Target, a DUF3892 domain-containing protein: MADFCITAVKYDKEHDRIAWVQAREELGRDKVGPWRWVSRVFAVDLIRMGKASFQTRTQDRNGNWVKGAPVVVYADKFLTTEGNRTERDNLGELPEVS

Starting antibody Fv: VH: EVQLVESGAEVKKPGSSVKVSCMASGGSFNDDRNSWVRQAPGQGLEWMGGIIPIIDAENYAQKFQGRVTITADASTSTVYMELSSLRSEDTAVYYCARPGQEYFSPGNGDLMNVWGQGTTVTVSS VL: QSALTQPASLSGSPGQSITISCSGSSSIIGNFFELSWYQQHPGKAPKLIIYDVSDRPSGVSDRLSGSKSGTTASLTISGLQAEDEADYYCSSLANLSHRVFGGGTKLTVL

Predicted starting complex, target first:
């Protein structure tokens, strides 16, 4: 079980890179904590340092938090899901804040 | 304990603008959604928009898009709502609202459990 | 149609239980993404009484309870008291950035 989940993203103004991720503590039994917005750079640092682990989550129709995929760092700077080798941020179909 | 204090009542003419302030004490001013909600006399609550200062995310209800601007000043812990091109239908009480210091999981950053006292704006010719 | 539909008014007698409904529209949210209830007494700001469908903030009486079934959420007030006479609003996130309110229910205690 990851330490945190990511439930939403905000891109930079050019819509090129994820600037912020909406992170929540994993509380067990598919329960999640309150959201906090965390910079992409800091989330990357935590993952690279082995200090925190992240996975994605989305809500289903009943509001339940459904586990997605582990979040990894690619090329020392991109947030992506496990197995993705594209030089871009890619956390799947998470909702965006504009 | 978070408290929100709004600016005083305003009387405005049609076609003018009003800017209402909401000063917060306590809490994580930058991190949470600060919302504006209005209520016309005898009517229900109407969400106008909000801002999350740290990520510079401003969002407005479609009805107000183009007439409302919400800004934040972190140095004074104050959020502002400016409504332009005022009409008589804009006569209402304007509330600011946001989460308190206690976090409610999982939607606590969007909850409105602390409210300002309300600012009455009267638009009359 | 409103995204969230409530009855305009309801009444009950002291000591009774009453239930206020809130039906979601598929055009905005299709579900109760995050559902809360607010109580508003005349001349006062609204007060959060239920969040996440059924959870109560600290200091809110356990006479107030929230639930949902399908696309309808319910606020139940048991043991009605005079102070429960107020306007009640359901609210939900339409998406990450937008909130909607129901039209409100005026509860009268006779």
């Amino acid at each position: 079980m990851a330490d945190f989940c990511i439930t939403a993203v905000k891109y930079d103004k050019e819509h090129d890179r994820i600037a912020w991720v909406q992170a929540r503590e994993e509380l067990g039994r598919d329960k999640v904590g309150p959201w906090r917005w965390v910079s992409r750079v800091f989330a990357v640092d935590l993952i690279r340092m082995g200090k925190a682990s992240f996975q994605t989550r989305t809500q289903d129709r009943n509001g339940n938090w459904v586990k997605g995929a582990p979040v990894v760092v690619y090329a020392d700077k991109f947030l992506t899901t496990e197995g993705n080798r594209t030089e871009r941020d890619n956390l799947g179909e998470l909702p965006e804040v504009s | 304990e978070v408290q929100l204090v709004e600016s005083g009542a305003e009387v405005k003419k049609p076609g003018s603008s009003v800017k209402v302030s909401c000063m917060a004490s306590g809490g994580s001013f930058n991190d949470d959604r600060n919302s504006w909600v209005r209520q016309a006399p005898g009517q229900g609550l109407e969400w106008m928009g909000g801002i999350i200062p740290i990520i510079d995310a401003e969002n407005y209800a479609q009805k107000f898009q183009g007439r409302v601007t919400i800004t934040a000043d972190a140095s004074t812990s104050t959020v502002y709502m400016e409504l332009s091109s005022l009409r008589s239908e804009d006569t209402a009480v304007y509330y600011c609202a946001r989460p308190g210091q206690e976090y409610f999981s999982p939607g606590n950053g969007d909850l409105m459990n602390v409210w300002g006292q309300g600012t009455t704006v009267t638009v009359s010719s | 149609q409103s995204a969230l539909t409530q009855p305009a008014s309801l009444s009950g007698s002291p000591g009774q239980s009453i239930t206020i409904s809130c039906s979601g529209s598929s055009s905005i949210i299709g579900n109760f993404f995050e559902l809360s209830w607010y109580q508003q007494h005349p001349g006062k700001a609204p007060k959060l009484i239920i969040y996440d469908v059924s959870d109560r903030p600290s200091g809110v009486s356990d006479r107030l309870s929230g639930s949902k079934s399908g696309t309808t959420a319910s606020l139940t007030i048991s043991g009605l008291q005079a102070e429960d006479e107020a306007d009640y609003y359901c609210s939900s996130l339409a998406n990450l950035s937008h909130r909607v309110f129901g039209g409100g229910t005026k509860l009268t205690v006779l």

The site spans the target's strands and neighbouring loops. Initially, heavy I52, I54 and I55 in CDR-H2 cover a patch formed by target K10, W20 and W37. CDR-H3 meets target P34 and W35, while light L96 rests against target A8, P95 and V97.

Antibody residues are labelled heavy or light and numbered sequentially along each chain; all other residues are the target's. Every structure and outcome here comes from comparing computed models, not from measurement. Each round modifies the parent, the best design so far.

Q: In which direction do heavy A57S and heavy L111A together move predicted binding?

A: Upward: predicted binding improves. Heavy A57 lay against K10, whereas serine adds a hydroxyl and hydrogen-bonds to the S98 backbone. Heavy 111 has no lasting contact either way. The antibody shifts, and heavy N59 and light S97 also bond to that backbone, while heavy I55 loses its bond to K10 and heavy D110 its hold on W35. Neither replacement can be credited alone, and both carry forward.

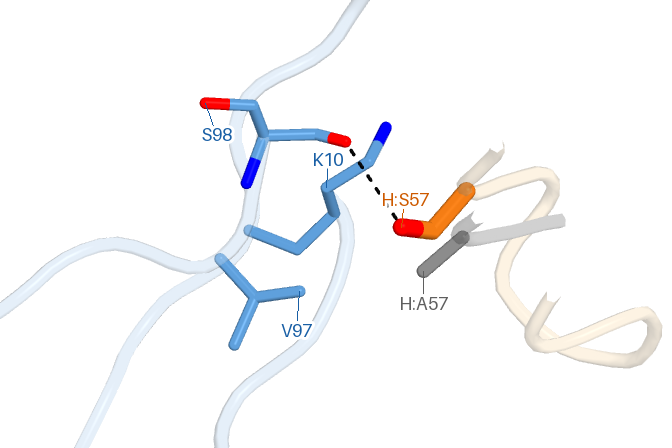
Heavy A57S, with the old side chain gray, the new one orange, and target K10, V97 and S98 blue. The close-ups each come from a single predicted structure, whose polar contacts are dashed; the text counts only contacts that most of the models share.

Q: Would heavy D31T tighten or loosen the grip on the target?

A: Neither, by prediction. Threonine, like aspartate, only grazes W35 and W37, so removing this CDR-H1 charge seems insufficient by itself. The parent stays.

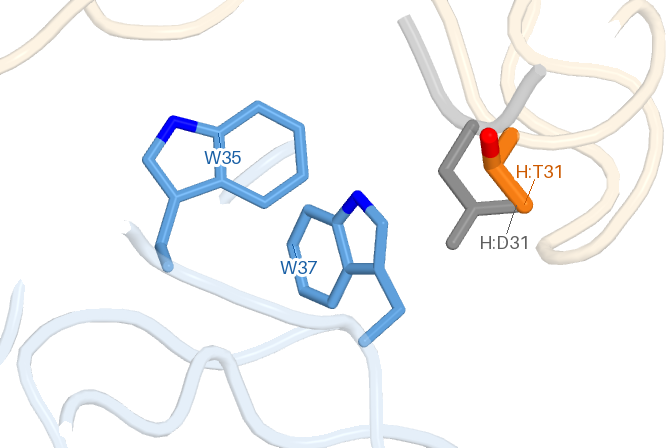
Heavy D31T beside target W35 and W37.

Q: How would heavy I55P change the interaction?

A: It is predicted to weaken it greatly. Isoleucine nestles against K10, W20 and W37, but the variant cannot be placed reliably. Proline restricts the backbone and lacks an amide hydrogen, so it may distort CDR-H2.

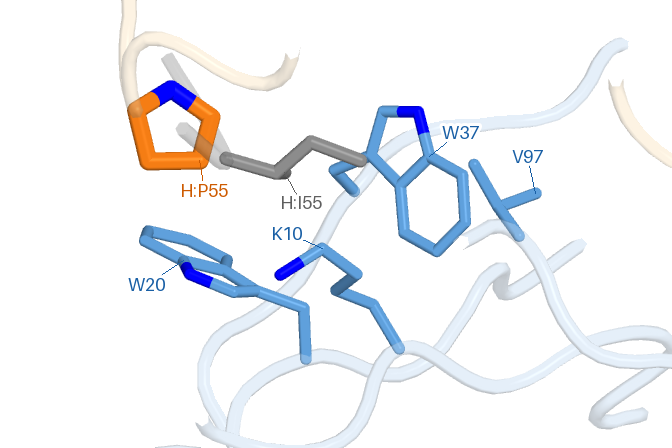
Heavy I55P laid onto the parent's pose, with target K10, W20 and W37.

Q: Does light S97Y confer improved recognition?

A: No, predicted recognition worsens sharply. This CDR-L3 position trades its bond to the S98 backbone for packing against V97. The antibody moves, gaining backbone bonds to K10 but losing the one between heavy N59 and S98. The ring is probably too bulky here.

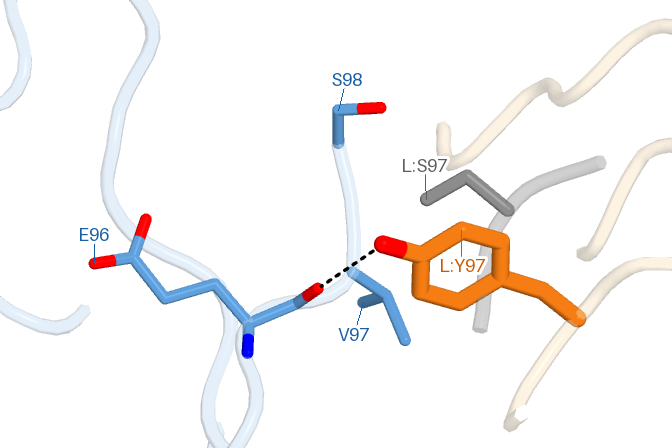
Light S97Y near target E96, V97 and S98.

Q: Which way does binding move with heavy I55L?

A: No clear change is predicted. Leucine, also branched and hydrophobic, keeps the contacts with K10, W20 and W37 and reaches V97. Heavy D56 gains a salt bridge to K13 without evident net benefit, and the parent stays.

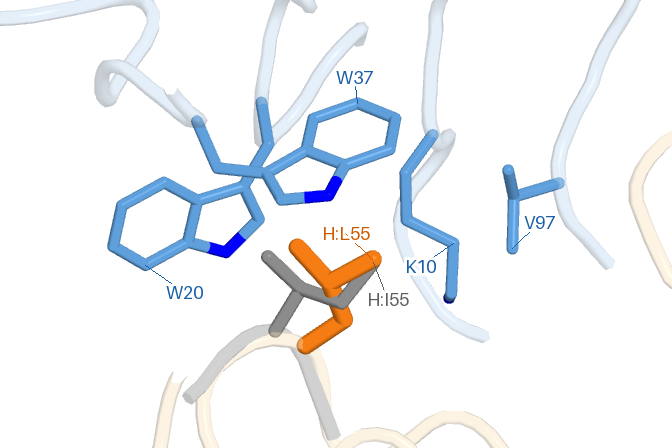
Heavy I55L among target K10, W20, W37 and V97.

Q: Would light L96G tighten or loosen the grip?

A: Loosen it greatly, in the model. Leucine lies across P95, E96 and V97, whereas glycine scarcely reaches V97 and the pose shifts. Losing the side chain likely removes a hydrophobic support and makes CDR-L3 more flexible.

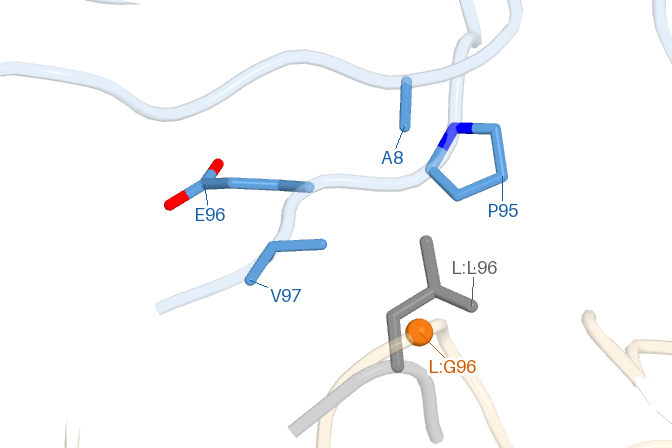
Light L96G with target A8, P95, E96 and V97.

Q: How would heavy N59L change the interaction?

A: It is expected to weaken it severely. Leucine cannot reproduce asparagine's bond to the S98 backbone and finds no stable partner. Light S97 also releases S98, and light L96 leaves E96 and V97. New CDR-H2 bonds to K10 and K13 apparently cannot compensate.

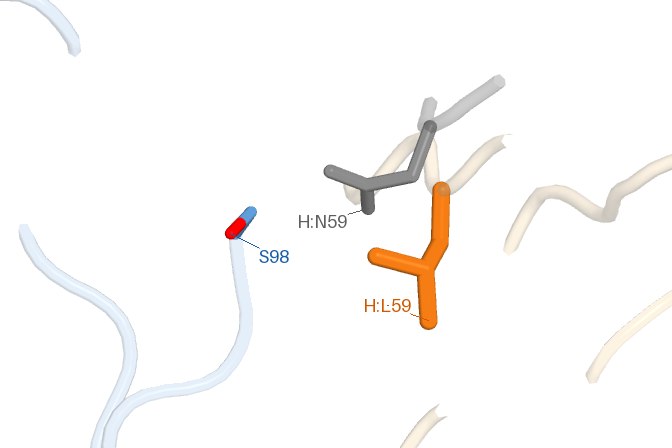
Heavy N59L beside target S98.

Q: Does heavy I55M improve recognition?

A: No, modelled recognition is much worse. Methionine still touches K10, W20 and W37, but the antibody shifts and heavy S57 and heavy N59 lose their bonds to S98. An unbranched, flexible side chain may seat the loop differently from isoleucine or leucine.

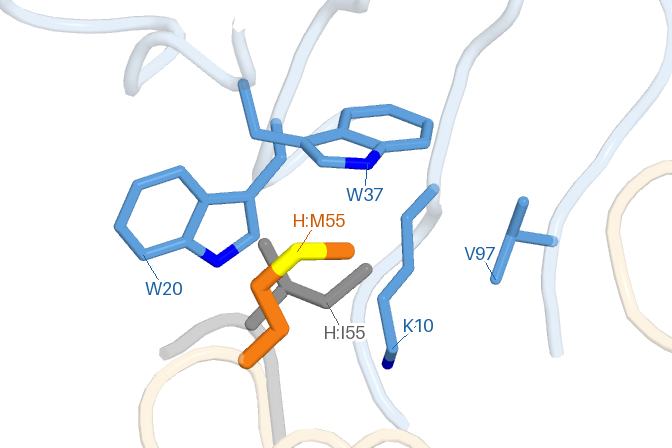
Heavy I55M among target K10, W20 and W37.

Q: In which direction does heavy I55Y move binding?

A: Steeply downward, by prediction. No trustworthy pose emerges, so contacts cannot explain the result. A large ring plausibly does not fit where isoleucine meets K10, W20 and W37.

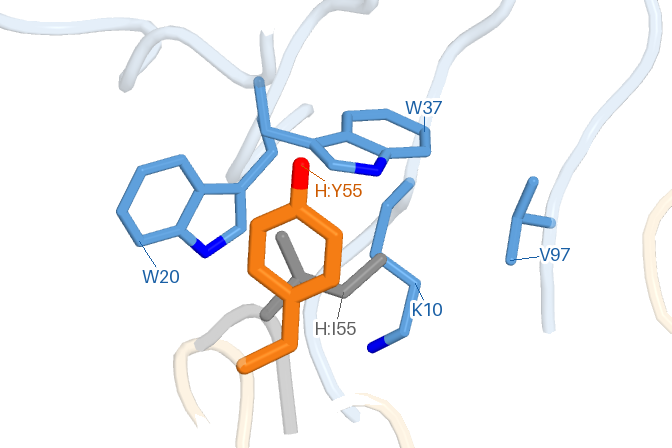
Heavy I55Y superimposed on the parent's pose, with target K10, W20 and W37.

Q: Would heavy D31N tighten or loosen the grip?

A: Tighten it, in the model. Where aspartate hardly made contact, asparagine packs against W35 and R36 and hydrogen-bonds to the W37 backbone. Heavy I55 also regains its backbone bond to K10. The amide may offer a hydrogen-bond donor that aspartate lacks, with more reach than threonine. This variant becomes the parent.

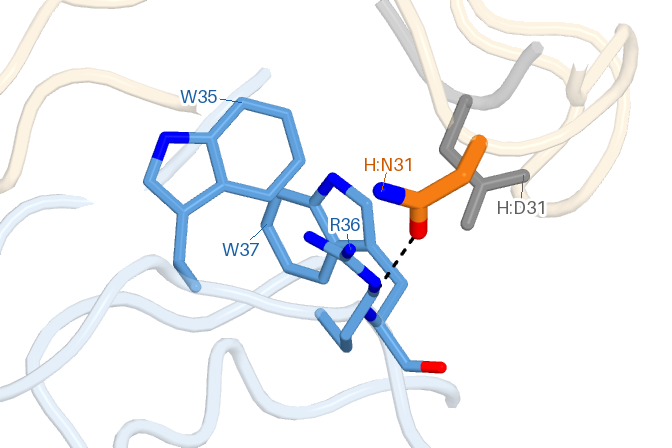
Heavy D31N with target W35, R36 and W37.

Q: How would light S97N change the interaction?

A: It is predicted to weaken it. Asparagine keeps serine's bond to the S98 backbone, adds another to S98 and touches V97, but heavy N59 loses its own bond to S98. As with tyrosine, a larger residue here seems to gain contacts at a neighbour's expense.

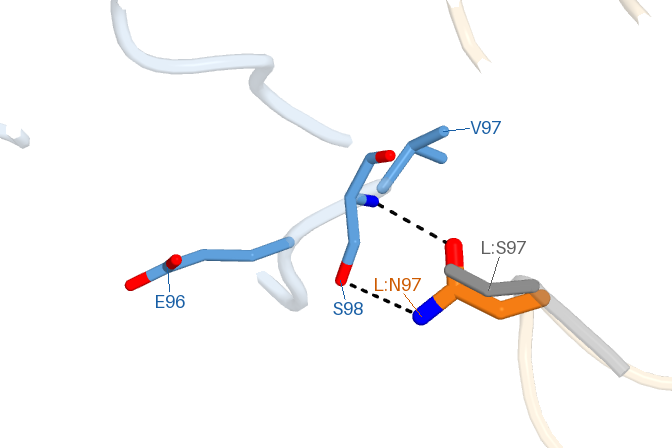
Light S97N near target E96, V97 and S98.

Q: Does heavy N59D confer improved recognition?

A: No, computed recognition falls steeply. Aspartate loses the bond to the S98 backbone, as does light S97, although packing on W37 increases elsewhere. Since leucine also fares badly, the position seems to need the neutral amide and not merely its size.

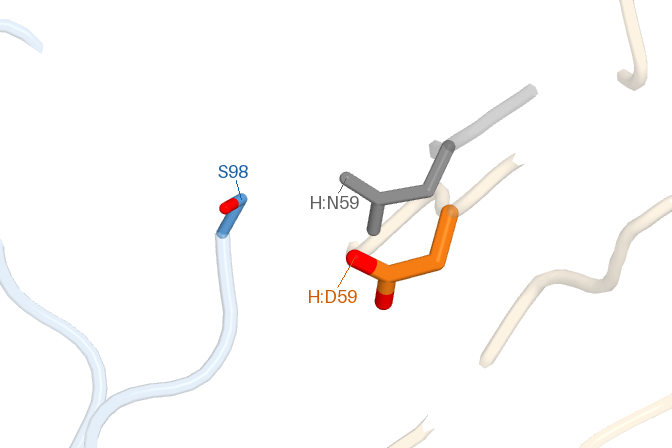
Heavy N59D beside target S98.

Q: Which way do heavy N31Q and heavy I54R together move binding?

A: Neither way appreciably, by prediction. Glutamine preserves the contact with R36 and the bond to the W37 backbone, packing against W37 in place of W35. Arginine keeps isoleucine's contact with W20 and adds a bond to the W37 backbone. The pair seems largely to reproduce existing roles and is not kept.

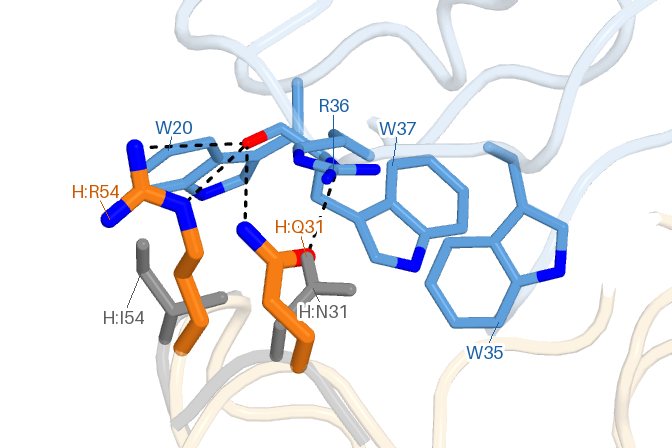
Heavy N31Q and heavy I54R with target W20, W35, R36 and W37.

Q: Would heavy P106N with light F33H tighten or loosen the grip?

A: Neither, according to the model. The backbone bond from heavy 106 moves from R24 to W65. Light F33 lay along Q59, R61, N62 and G63; histidine touches only Q59 and G63 but hydrogen-bonds to Q59. Gains and losses may cancel, and the parent stays.

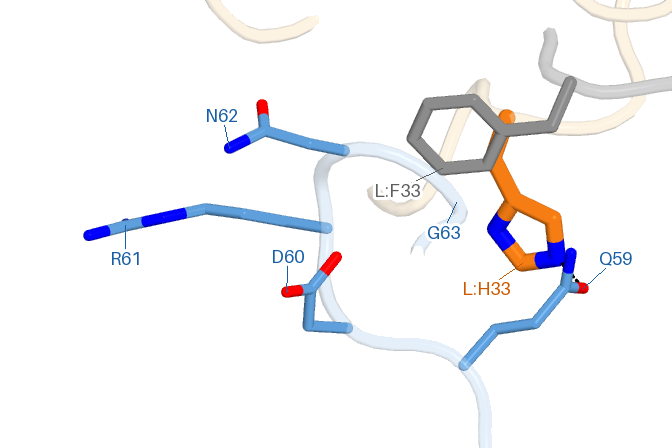
Light F33H along target Q59 to G63.

Q: How would heavy R33L change the interaction?

A: It is expected to weaken it greatly. Arginine only brushes V97, while leucine settles against W35. The pose shifts, and despite some new contacts, heavy N59 and light S97 lose their bonds to S98, and heavy G107 its bond to R24. The arginine may help orient the loops indirectly.

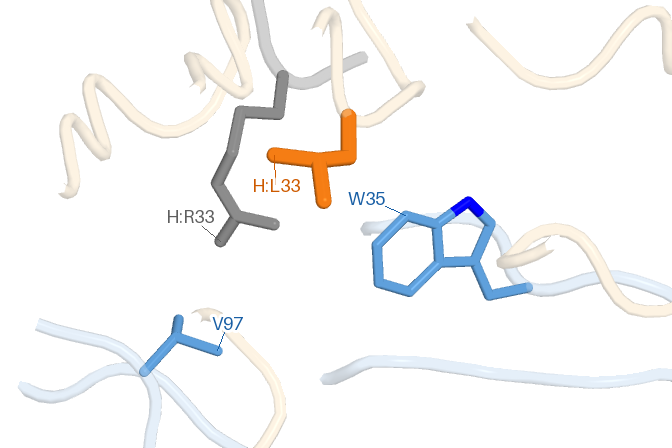
Heavy R33L with target W35 and V97.

Q: Does heavy I55Y with heavy G107D improve recognition?

A: No, predicted recognition is far poorer. In the parent, heavy I55 covers K10, W20 and W37, and the heavy G107 backbone bonds to R24; the variant has no dependable pose. Tyrosine alone did similar harm in an earlier round, so the aspartate's effect is unknown.

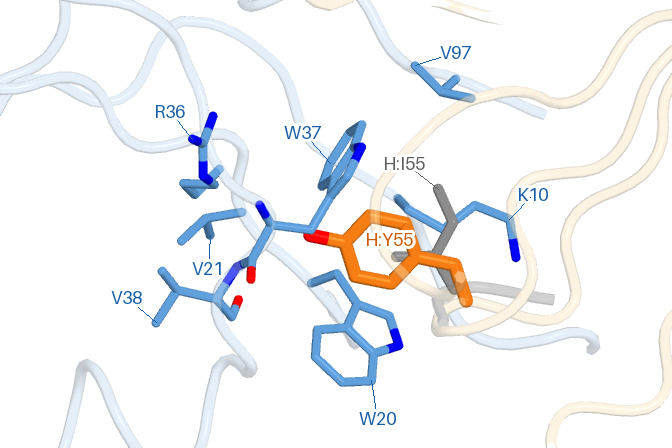
Heavy I55Y laid onto the parent's pose, with target residues including K10, W20 and W37.

Q: In which direction does heavy D110Y move binding?

A: Upward: modelled binding improves. Aspartate merely skimmed W35, whereas tyrosine packs against it and hydrogen-bonds to Q22. A ring tipped with a hydroxyl seems well suited to this aromatic and polar pair. Also in CDR-H3, heavy Q101 gains contact with P34 and a bond to the W35 backbone. Heavy N59 switches from the backbone of S98 to its side chain. The replacement carries forward.

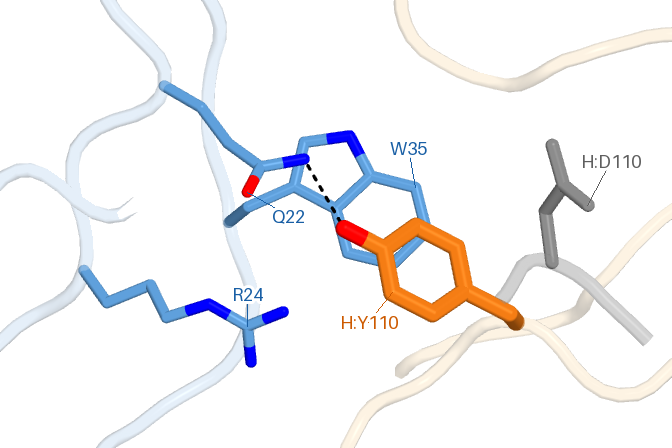
Heavy D110Y with target Q22, R24 and W35.

Q: Would light F32H tighten or loosen the grip?

A: Likely neither, by prediction. Histidine gives up phenylalanine's contact with P95, which suggests that this contact contributes little. The parent stays.

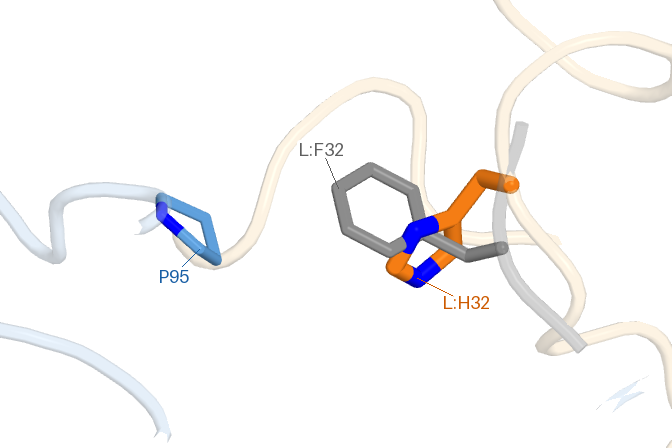
Light F32H beside target P95.

The best design overall carries heavy D31N, A57S, D110Y and L111A: VH: EVQLVESGAEVKKPGSSVKVSCMASGGSFNNDRNSWVRQAPGQGLEWMGGIIPIIDSENYAQKFQGRVTITADASTSTVYMELSSLRSEDTAVYYCARPGQEYFSPGNGYAMNVWGQGTTVTVSS VL: QSALTQPASLSGSPGQSITISCSGSSSIIGNFFELSWYQQHPGKAPKLIIYDVSDRPSGVSDRLSGSKSGTTASLTISGLQAEDEADYYCSSLANLSHRVFGGGTKLTVL

It is predicted to bind far better than the starting antibody, and its interface is modelled with confidence.

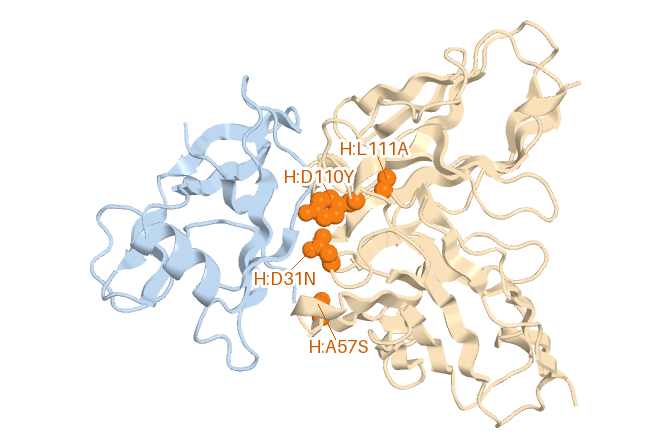
The final complex, with the target pale blue, the antibody pale orange and the side chains that differ from the start as orange spheres.

The predictions favor a binder that combines close-fitting hydrophobic contacts with hydrogen bonds to the target's terminal S98. The packing calls for a branched aliphatic residue, isoleucine or leucine, at heavy 55 against K10, W20 and W37, and leucine at light 96 against P95 and V97. The bonds to S98 come from asparagine at heavy 59 and small serines at light 97 and heavy 57, the last tested only alongside heavy L111A. Along W35 to W37, the models prefer a neutral amide at heavy 31 and tyrosine at heavy 110.

They disfavor proline, methionine or tyrosine at heavy 55, glycine at light 96, larger residues at light 97, leucine or aspartate at heavy 59, and leucine in place of heavy R33. Added contacts elsewhere are not predicted to make up for losing bonds to S98.